# Mutating a minibinder against a CMP/dCMP-type deaminase

The target was a CMP/dCMP-type deaminase domain-containing protein from the Terrabacteria group, possibly just one domain of it. Its site was a largely hydrophobic set of strands, bordered by loops and charged side chains, against which a 93-residue minibinder laid two helices. All structures and binding effects here were computed, not measured in a laboratory.

Target sequence: MCGTVGAAIETATGDVFVGVCVDTASSLGFCAEHSAAAAMLTAGQSEIVRMVAVDRHGAVLAPCGRCREFIIQLDEANVDTLVMTDLDSSIALRELLPFR

Starting binder: GSSSEDDEKFVSFVPGVIKLLREAGSDLSAAEIAKLALRHAAAFRRFLREQGGDISEEAIRELAERLARELEEEGVEIEAEELYEIIEEALSS

Co-folded model of the target and the binder:
Amino acid sequence: MCGTVGAAIETATGDVFVGVCVDTASSLGFCAEHSAAAAMLTAGQSEIVRMVAVDRHGAVLAPCGRCREFIIQLDEANVDTLVMTDLDSSIALRELLPFR
Amino acid sequence: GSSSEDDEKFVSFVPGVIKLLREAGSDLSAAEIAKLALRHAAAFRRFLREQGGDISEEAIRELAERLARELEEEGVEIEAEELYEIIEEALSS
Repeated sequence: MCGTVGAAIETATGDVFVGVCVDTASSLGFCAEHSAAAAMLTAGQSEIVRMVAVDRHGAVLAPCGRCREFIIQLDEANVDTLVMTDLDSSIALRELLPFR
Repeated sequence: GSSSEDDEKFVSFVPGVIKLLREAGSDLSAAEIAKLALRHAAAFRRFLREQGGDISEEAIRELAERLARELEEEGVEIEAEELYEIIEEALSS
């Protein structure tokens, strides 16, 4: 199933990129955050200041650990990316890396 | 400092917009909700930087009307008054 989660990222220039999750039977899928970051990279940007992921009901979803590491690898400044973890909480991405 | 104050306003503003989008745009996908919420949060952030500290009711209404107009262009009908209330709440946080 694809598109049940959507993610958006805001770059340092103020541009917003979006993506949807891709879920395939053979574990070939990837998270919505990966999709949004791919769109950003295609446009030539890598520094992310804010990001959010939501499901189709509007619930905010924290990024998984794979997405956290992926985003930071794109730009050293992304340790400071502000990530919403639920409807009333956000933290810097560096704080979501418990396995470093 | 001032970045943590902006973070608090972001946390207050985004959920309000998401709720309004869900209520107004029954056809919106998860990606569209995320996009619109974050684009409007970015516009709100730019507004905060432009205002310099004293924010008049007139400035808030102008932002709310601009955001409502932009949402209408995306096919989302949200009243400027509802956006005004969310902006005002975020400014109070």

Each mutant was made from the baseline, the best design up to that point. Residues belong to the binder unless labelled as the target's.

## Helix 2's alanines and the neighbouring helix

F10L/A34G shrank F10, which lay against target R50, L82 and M84, and A34, which touched target A7. The modelled interaction got much weaker, with no reliable binding pose. Lost packing may have contributed, as may glycine's tendency to loosen a helix.

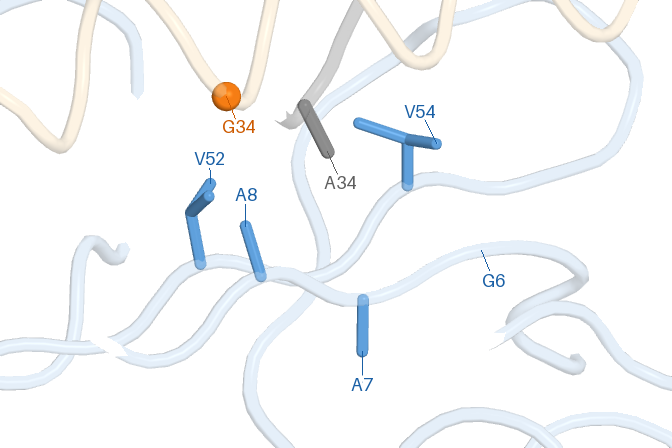
A34G near target A7 and A8, with the old side chain gray, the new residue orange and the target's residues blue. In every panel, a dashed line is a polar contact in that particular model; the description keeps to bonds found in a majority of the models.

A30L/R46Q changed an alanine nestled against target V5, V54 and D55, plus an arginine grazing target G14. Predicted affinity was far lower, and the binder could not be placed with confidence. Leucine may have been too large for the alanine's niche.

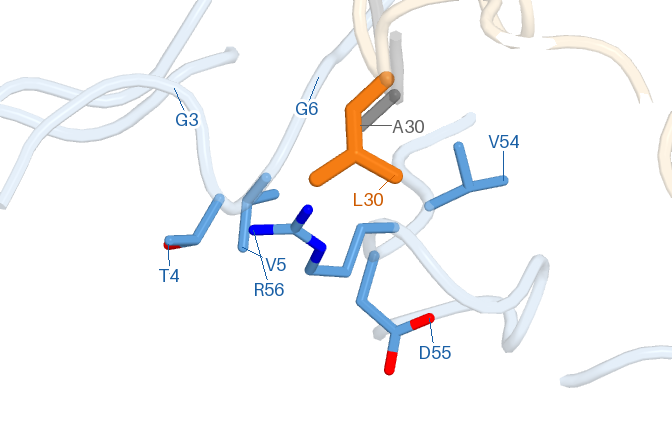
A30L laid onto the baseline pose, near target V5, V54 and D55.

V11I/A30L paired that leucine with a larger residue at V11, which contacted target D88, S89 and S90. It was predicted to be strongly deleterious. Again no dependable pose emerged, casting suspicion on the shared A30L.

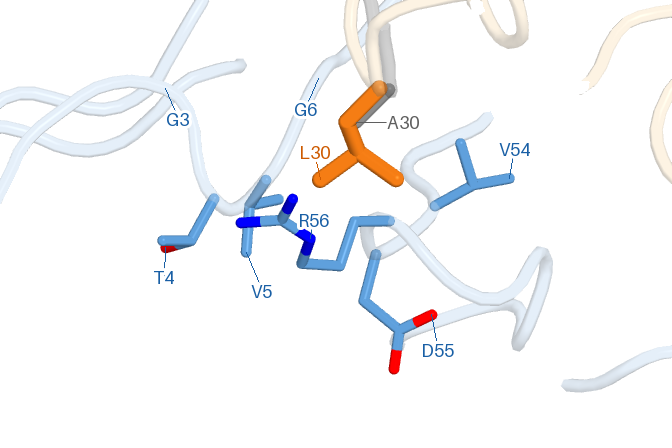
A30L beside target V5 and V54, superimposed on the baseline pose.

A30L/A42K instead added lysine at A42, next to target E10. The modelled interaction became far weaker and the pose uncertain. Crowding at position 30 was the simplest common explanation, although A30L was never tested alone.

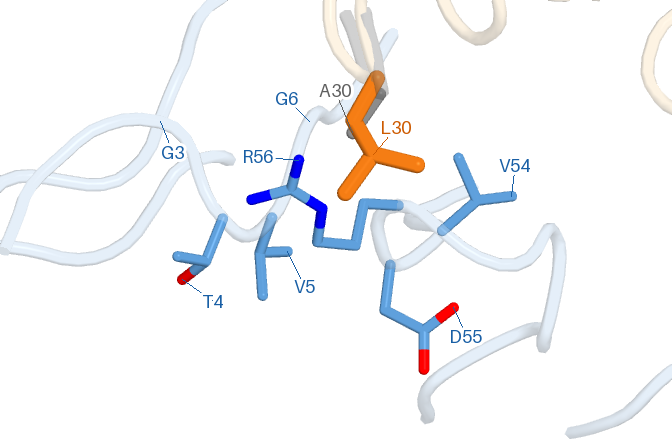
Target V5, D55 and R56 around A30L, overlaid on the baseline pose.

F10Q/V14S/R22Q/A31L altered F10 and V14, both on target M84; R22, hydrogen-bonded to the target R56 backbone; and A31, which skimmed target G6 and V18 through V20. Predicted affinity fell sharply, with no trustworthy pose. Making helix 1's hydrophobic face polar was one plausible cause among several.

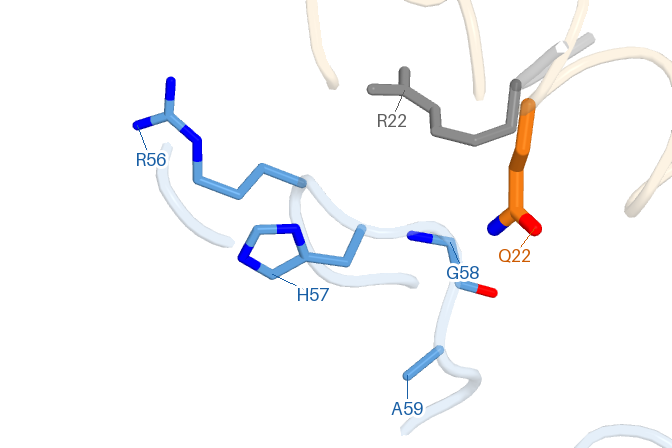
R22Q laid onto the baseline pose, near target R56 and H57.

## Helix 1 along the target's strands and loops

V11T/R39N replaced the valine against target D88, S89 and S90 and the arginine on target V16. The modelled interaction got much stronger, and this became the baseline. T11 touched target M84 and S89 and hydrogen-bonded to target S90, while N39 stayed on target V16. Threonine adds a hydroxyl to a valine-like shape, which probably suited this polar edge, though neither mutation was isolated.

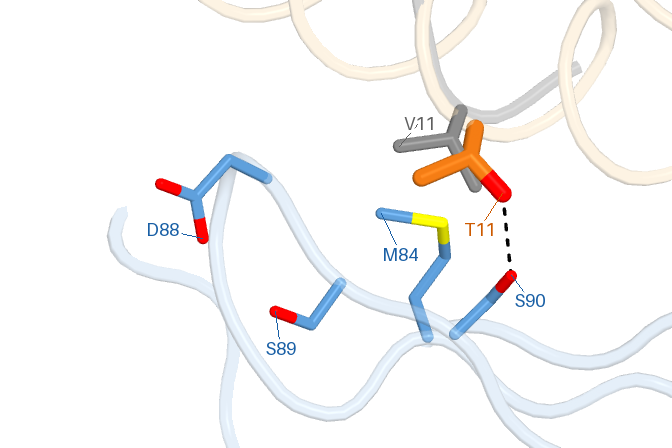
V11T among target M84, D88, S89 and S90.

F10V/T11V removed the ring lying on target R50, L82 and M84 and the hydroxyl bonded to target S90. The pair was predicted to be highly deleterious, leaving no credible pose. Valine offered neither the ring's reach nor the hydrogen bond, so both losses could have mattered.

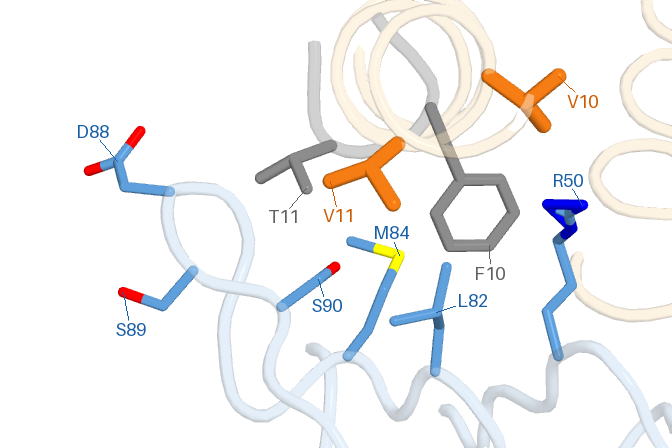
F10V and T11V near target R50, L82, M84 and S90.

S2D/I18L changed a loop serine that brushed target R50 and an isoleucine on target G58. Predicted affinity was lower. D2 made no lasting contact, L18 shifted to target V54, and R22 lost its backbone hydrogen bond, by then made with target H57. Leucine's different branching may have unsettled the fit against that loop.

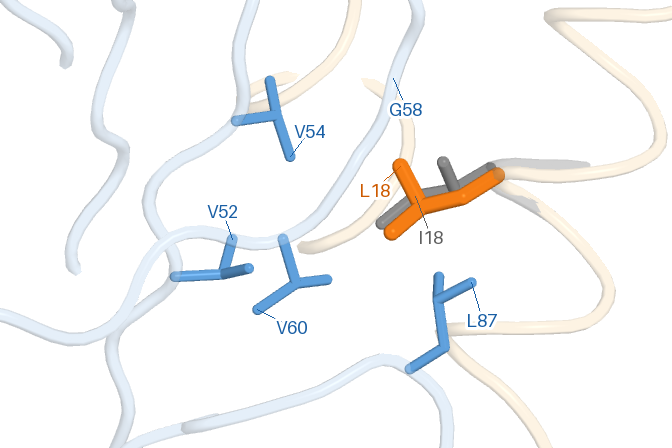
I18L near target V54, G58 and L87.

F10Y/R22L added a hydroxyl to the ring beside target L82 and replaced the arginine contacting target H57 and G58. The modelled interaction was far weaker, without a well-defined pose. Tyrosine may have been a poor fit, and leucine's side chain could not donate arginine's hydrogen bond.

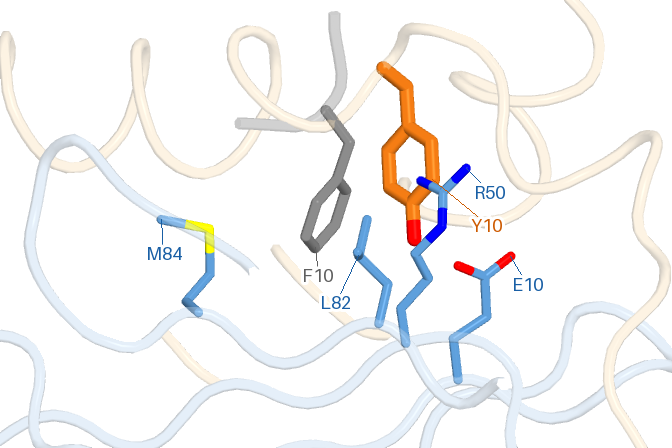
F10Y overlaid on the baseline pose, near target R50, L82 and M84.

## The central strands and their flanks

K35E/L38M changed the lysine on target V18 and the leucine seated among target A8, I9, E10, V16 and V52. Predicted affinity was higher, so both mutations joined the baseline. E35 still touched target V18, while M38 kept leucine's contacts and also reached target R50 and M51. Flexible methionine plausibly filled this spot better, though the charge reversal could also have helped.

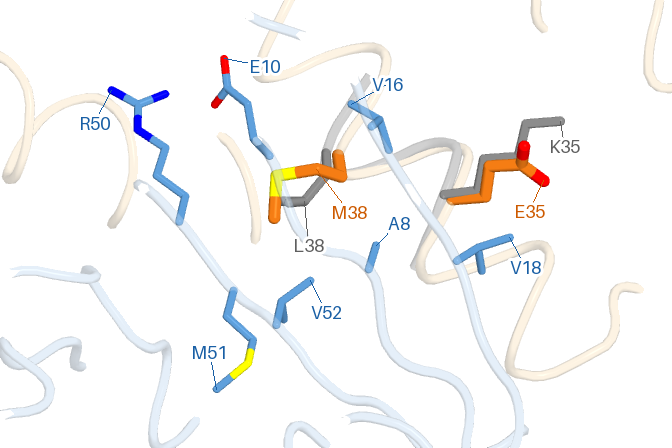
L38M and K35E against target A8, V16, V18, R50 and M51.

R22K/A42I altered the residues resting on target H57 and E10, respectively. It was predicted to be deleterious. K22 hydrogen-bonded to the target H57 backbone and I42 stayed on target E10, but M38 lost target V52 and N39 lost target V16. Those losses may have outweighed the new bond.

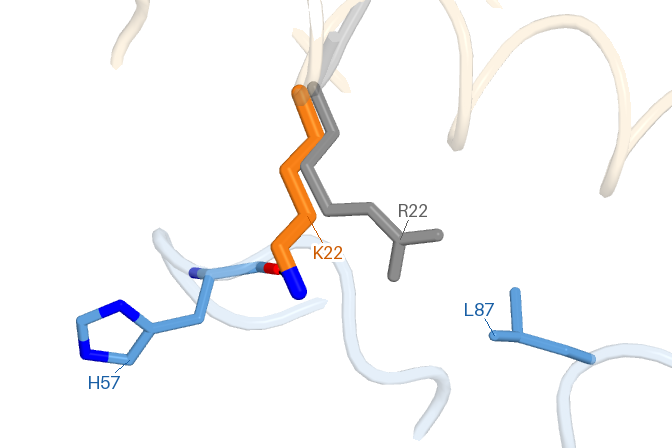
R22K near target H57 and L87.

I18L/M38Y changed I18, now touching target G58 and L87, and the methionine spanning the central strands. The modelled interaction got much weaker, and no convincing pose remained. A rigid ring may not have fitted where methionine could bend, but I18L was also suspect.

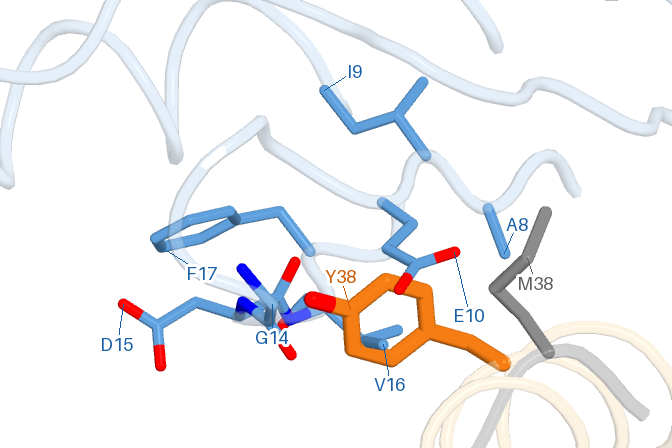
M38Y laid onto the baseline pose, near target A8, E10 and V16.

K19M/A30S replaced a lysine on target L87 and the alanine then against target V5, D55 and R56. Predicted affinity dropped. S30 hydrogen-bonded to the backbone of target G3 and G6, but M19 only grazed target L87 and I18 lost it. The new bonds perhaps failed to repay the lost packing and the cost of burying a hydroxyl.

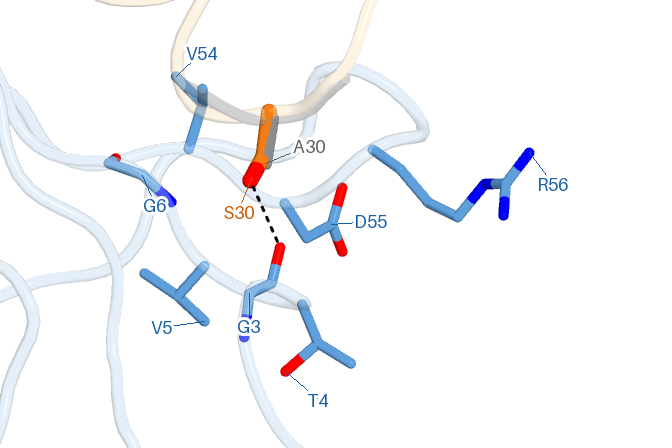
A30S among target G3, V5, G6 and D55.

T11Y/D27Q exchanged the threonine bonded to target S90 and a loop aspartate with no regular partner. The combination was predicted to be strongly deleterious. Y11 touched only target S90, without the hydrogen bond, and Q27 stayed unengaged, suggesting that tyrosine was too bulky for threonine's place.

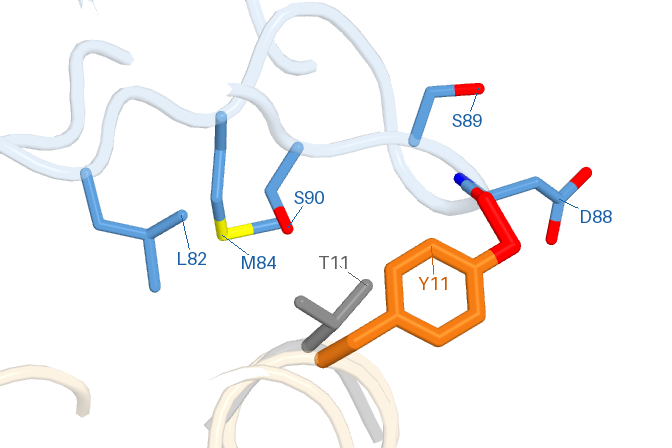
T11Y beside target M84, S89 and S90.

## Around target E10, R50 and V18

P15G/N39R/A42I/Q51E changed P15 on target M84 and L87, N39 on target V16, A42 on target E10, and the non-contacting Q51. The modelled interaction got stronger, and all four entered the baseline. G15 hardly reached the target, but V14 gained target M84, I18 gained target V54 and T11 gained target D88, while R39 and I42 kept their positions' partners. Removing proline may have let helix 1 settle differently, although no single mutation could be credited.

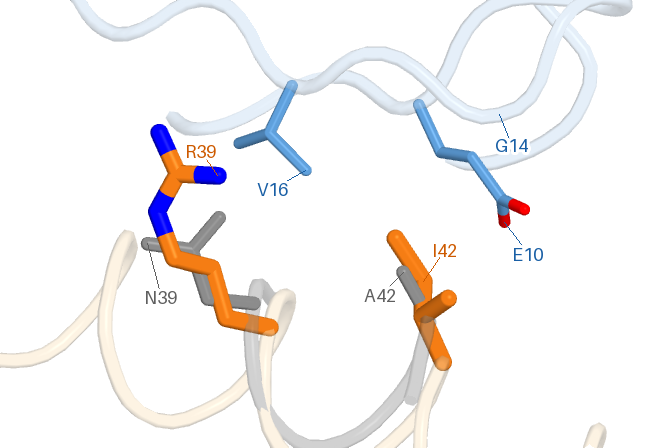
A42I and N39R near target E10, G14 and V16.

V14E/R39N altered the valine on target M84 and the arginine on target V16. Predicted affinity was lower. E14 formed a salt bridge with target R50, but T11 lost target M84 and N39 scarcely reached target V16. The bridge may not have offset placing a charge beside hydrophobic surface.

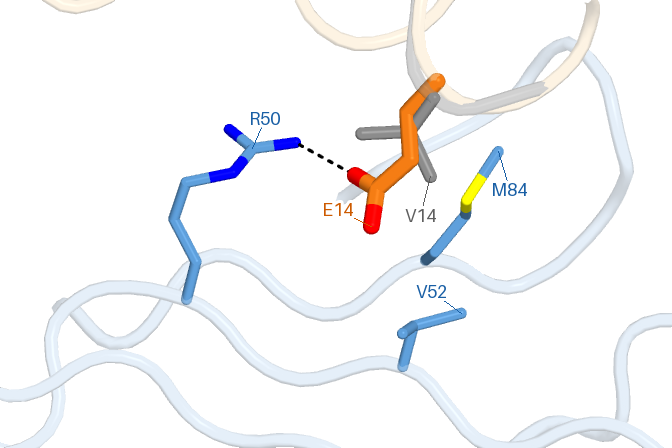
V14E near target R50, V52 and M84.

S2V/A30I/A31L/E35F put larger hydrophobic residues at the unengaged S2, at A30 on target V5, V54 and D55, and at A31 and E35, both near target V18. The modelled interaction became far weaker. I30 contacted target G3 through G6 and R56, L31 lay along target V18 through V20, and F35 added target V16. However, positions 30 and 33 both lost target V54, suggesting that the bulk pushed helix 2 out of its seat.

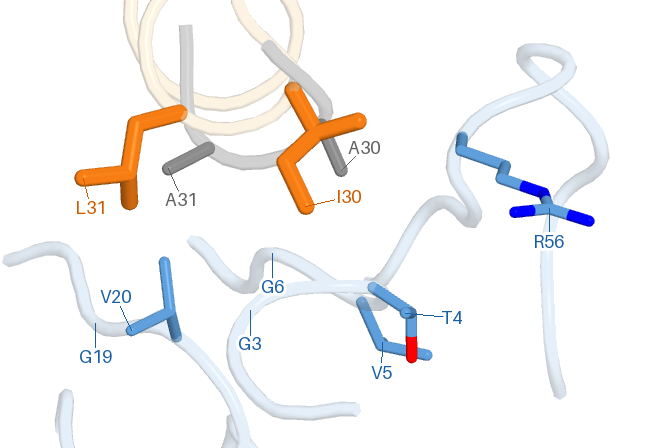
A30I and A31L near target V5, G6, V20 and R56.

E35D/R45E shortened the glutamate on target V18 and reversed the charge of R45, which formed a salt bridge with target E10 while sitting near target R50. This was predicted to be roughly neutral, and the baseline stayed. D35 kept its contact, while E45 bridged to target R50 but sat near target E10, apparently trading one attraction and repulsion for another.

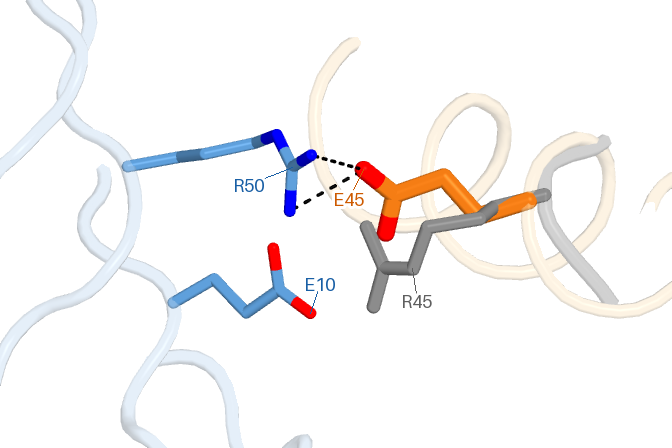
R45E with target E10 and R50.

## What the target wants from a binder

The best design carried V11T/P15G/K35E/L38M/A42I/Q51E, with position 39 back at arginine. Its predicted affinity was far higher than the starting binder's, and its interface was modelled with confidence.

Final binder: GSSSEDDEKFTSFVGGVIKLLREAGSDLSAAEIAELAMRHAIAFRRFLREEGGDISEEAIRELAERLARELEEEGVEIEAEELYEIIEEALSS

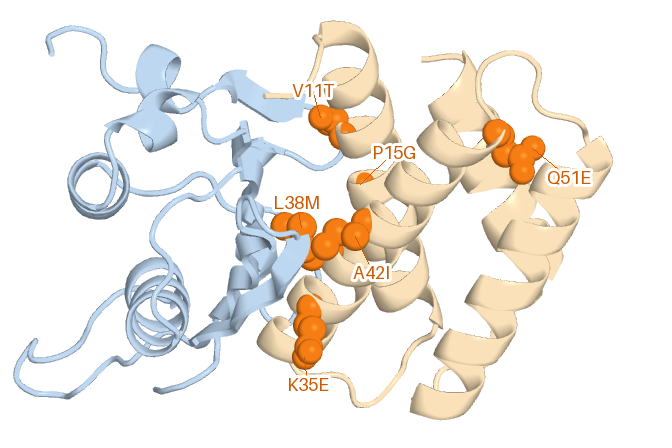
The final complex, with the target pale blue, the binder pale orange and side chains that differ from the start as orange spheres.

Because mutations always came in groups, the preferences at each position are inferences. On helix 1, the predictions favored phenylalanine at 10 against target R50 and L82, threonine at 11 bonding to target S90, and hydrophobic V14 and I18 against target M84, V54 and L87. Arginine at 22 covered the loop at target H57 and G58.

On helix 2, they favored alanines at 30, 31 and 34 for a close approach, I33 on target V54, and flexible methionine at 38 across the central strands. Position 45 appeared to accept either charge between target E10 and R50.

The predictions disfavored mutants that replaced F10, put bulk at 30, placed tyrosine at 11 or 38, or made position 14 polar. An added hydrogen bond or salt bridge did not by itself ensure higher predicted affinity, so preserving the close fit of both helices looked like the safer priority.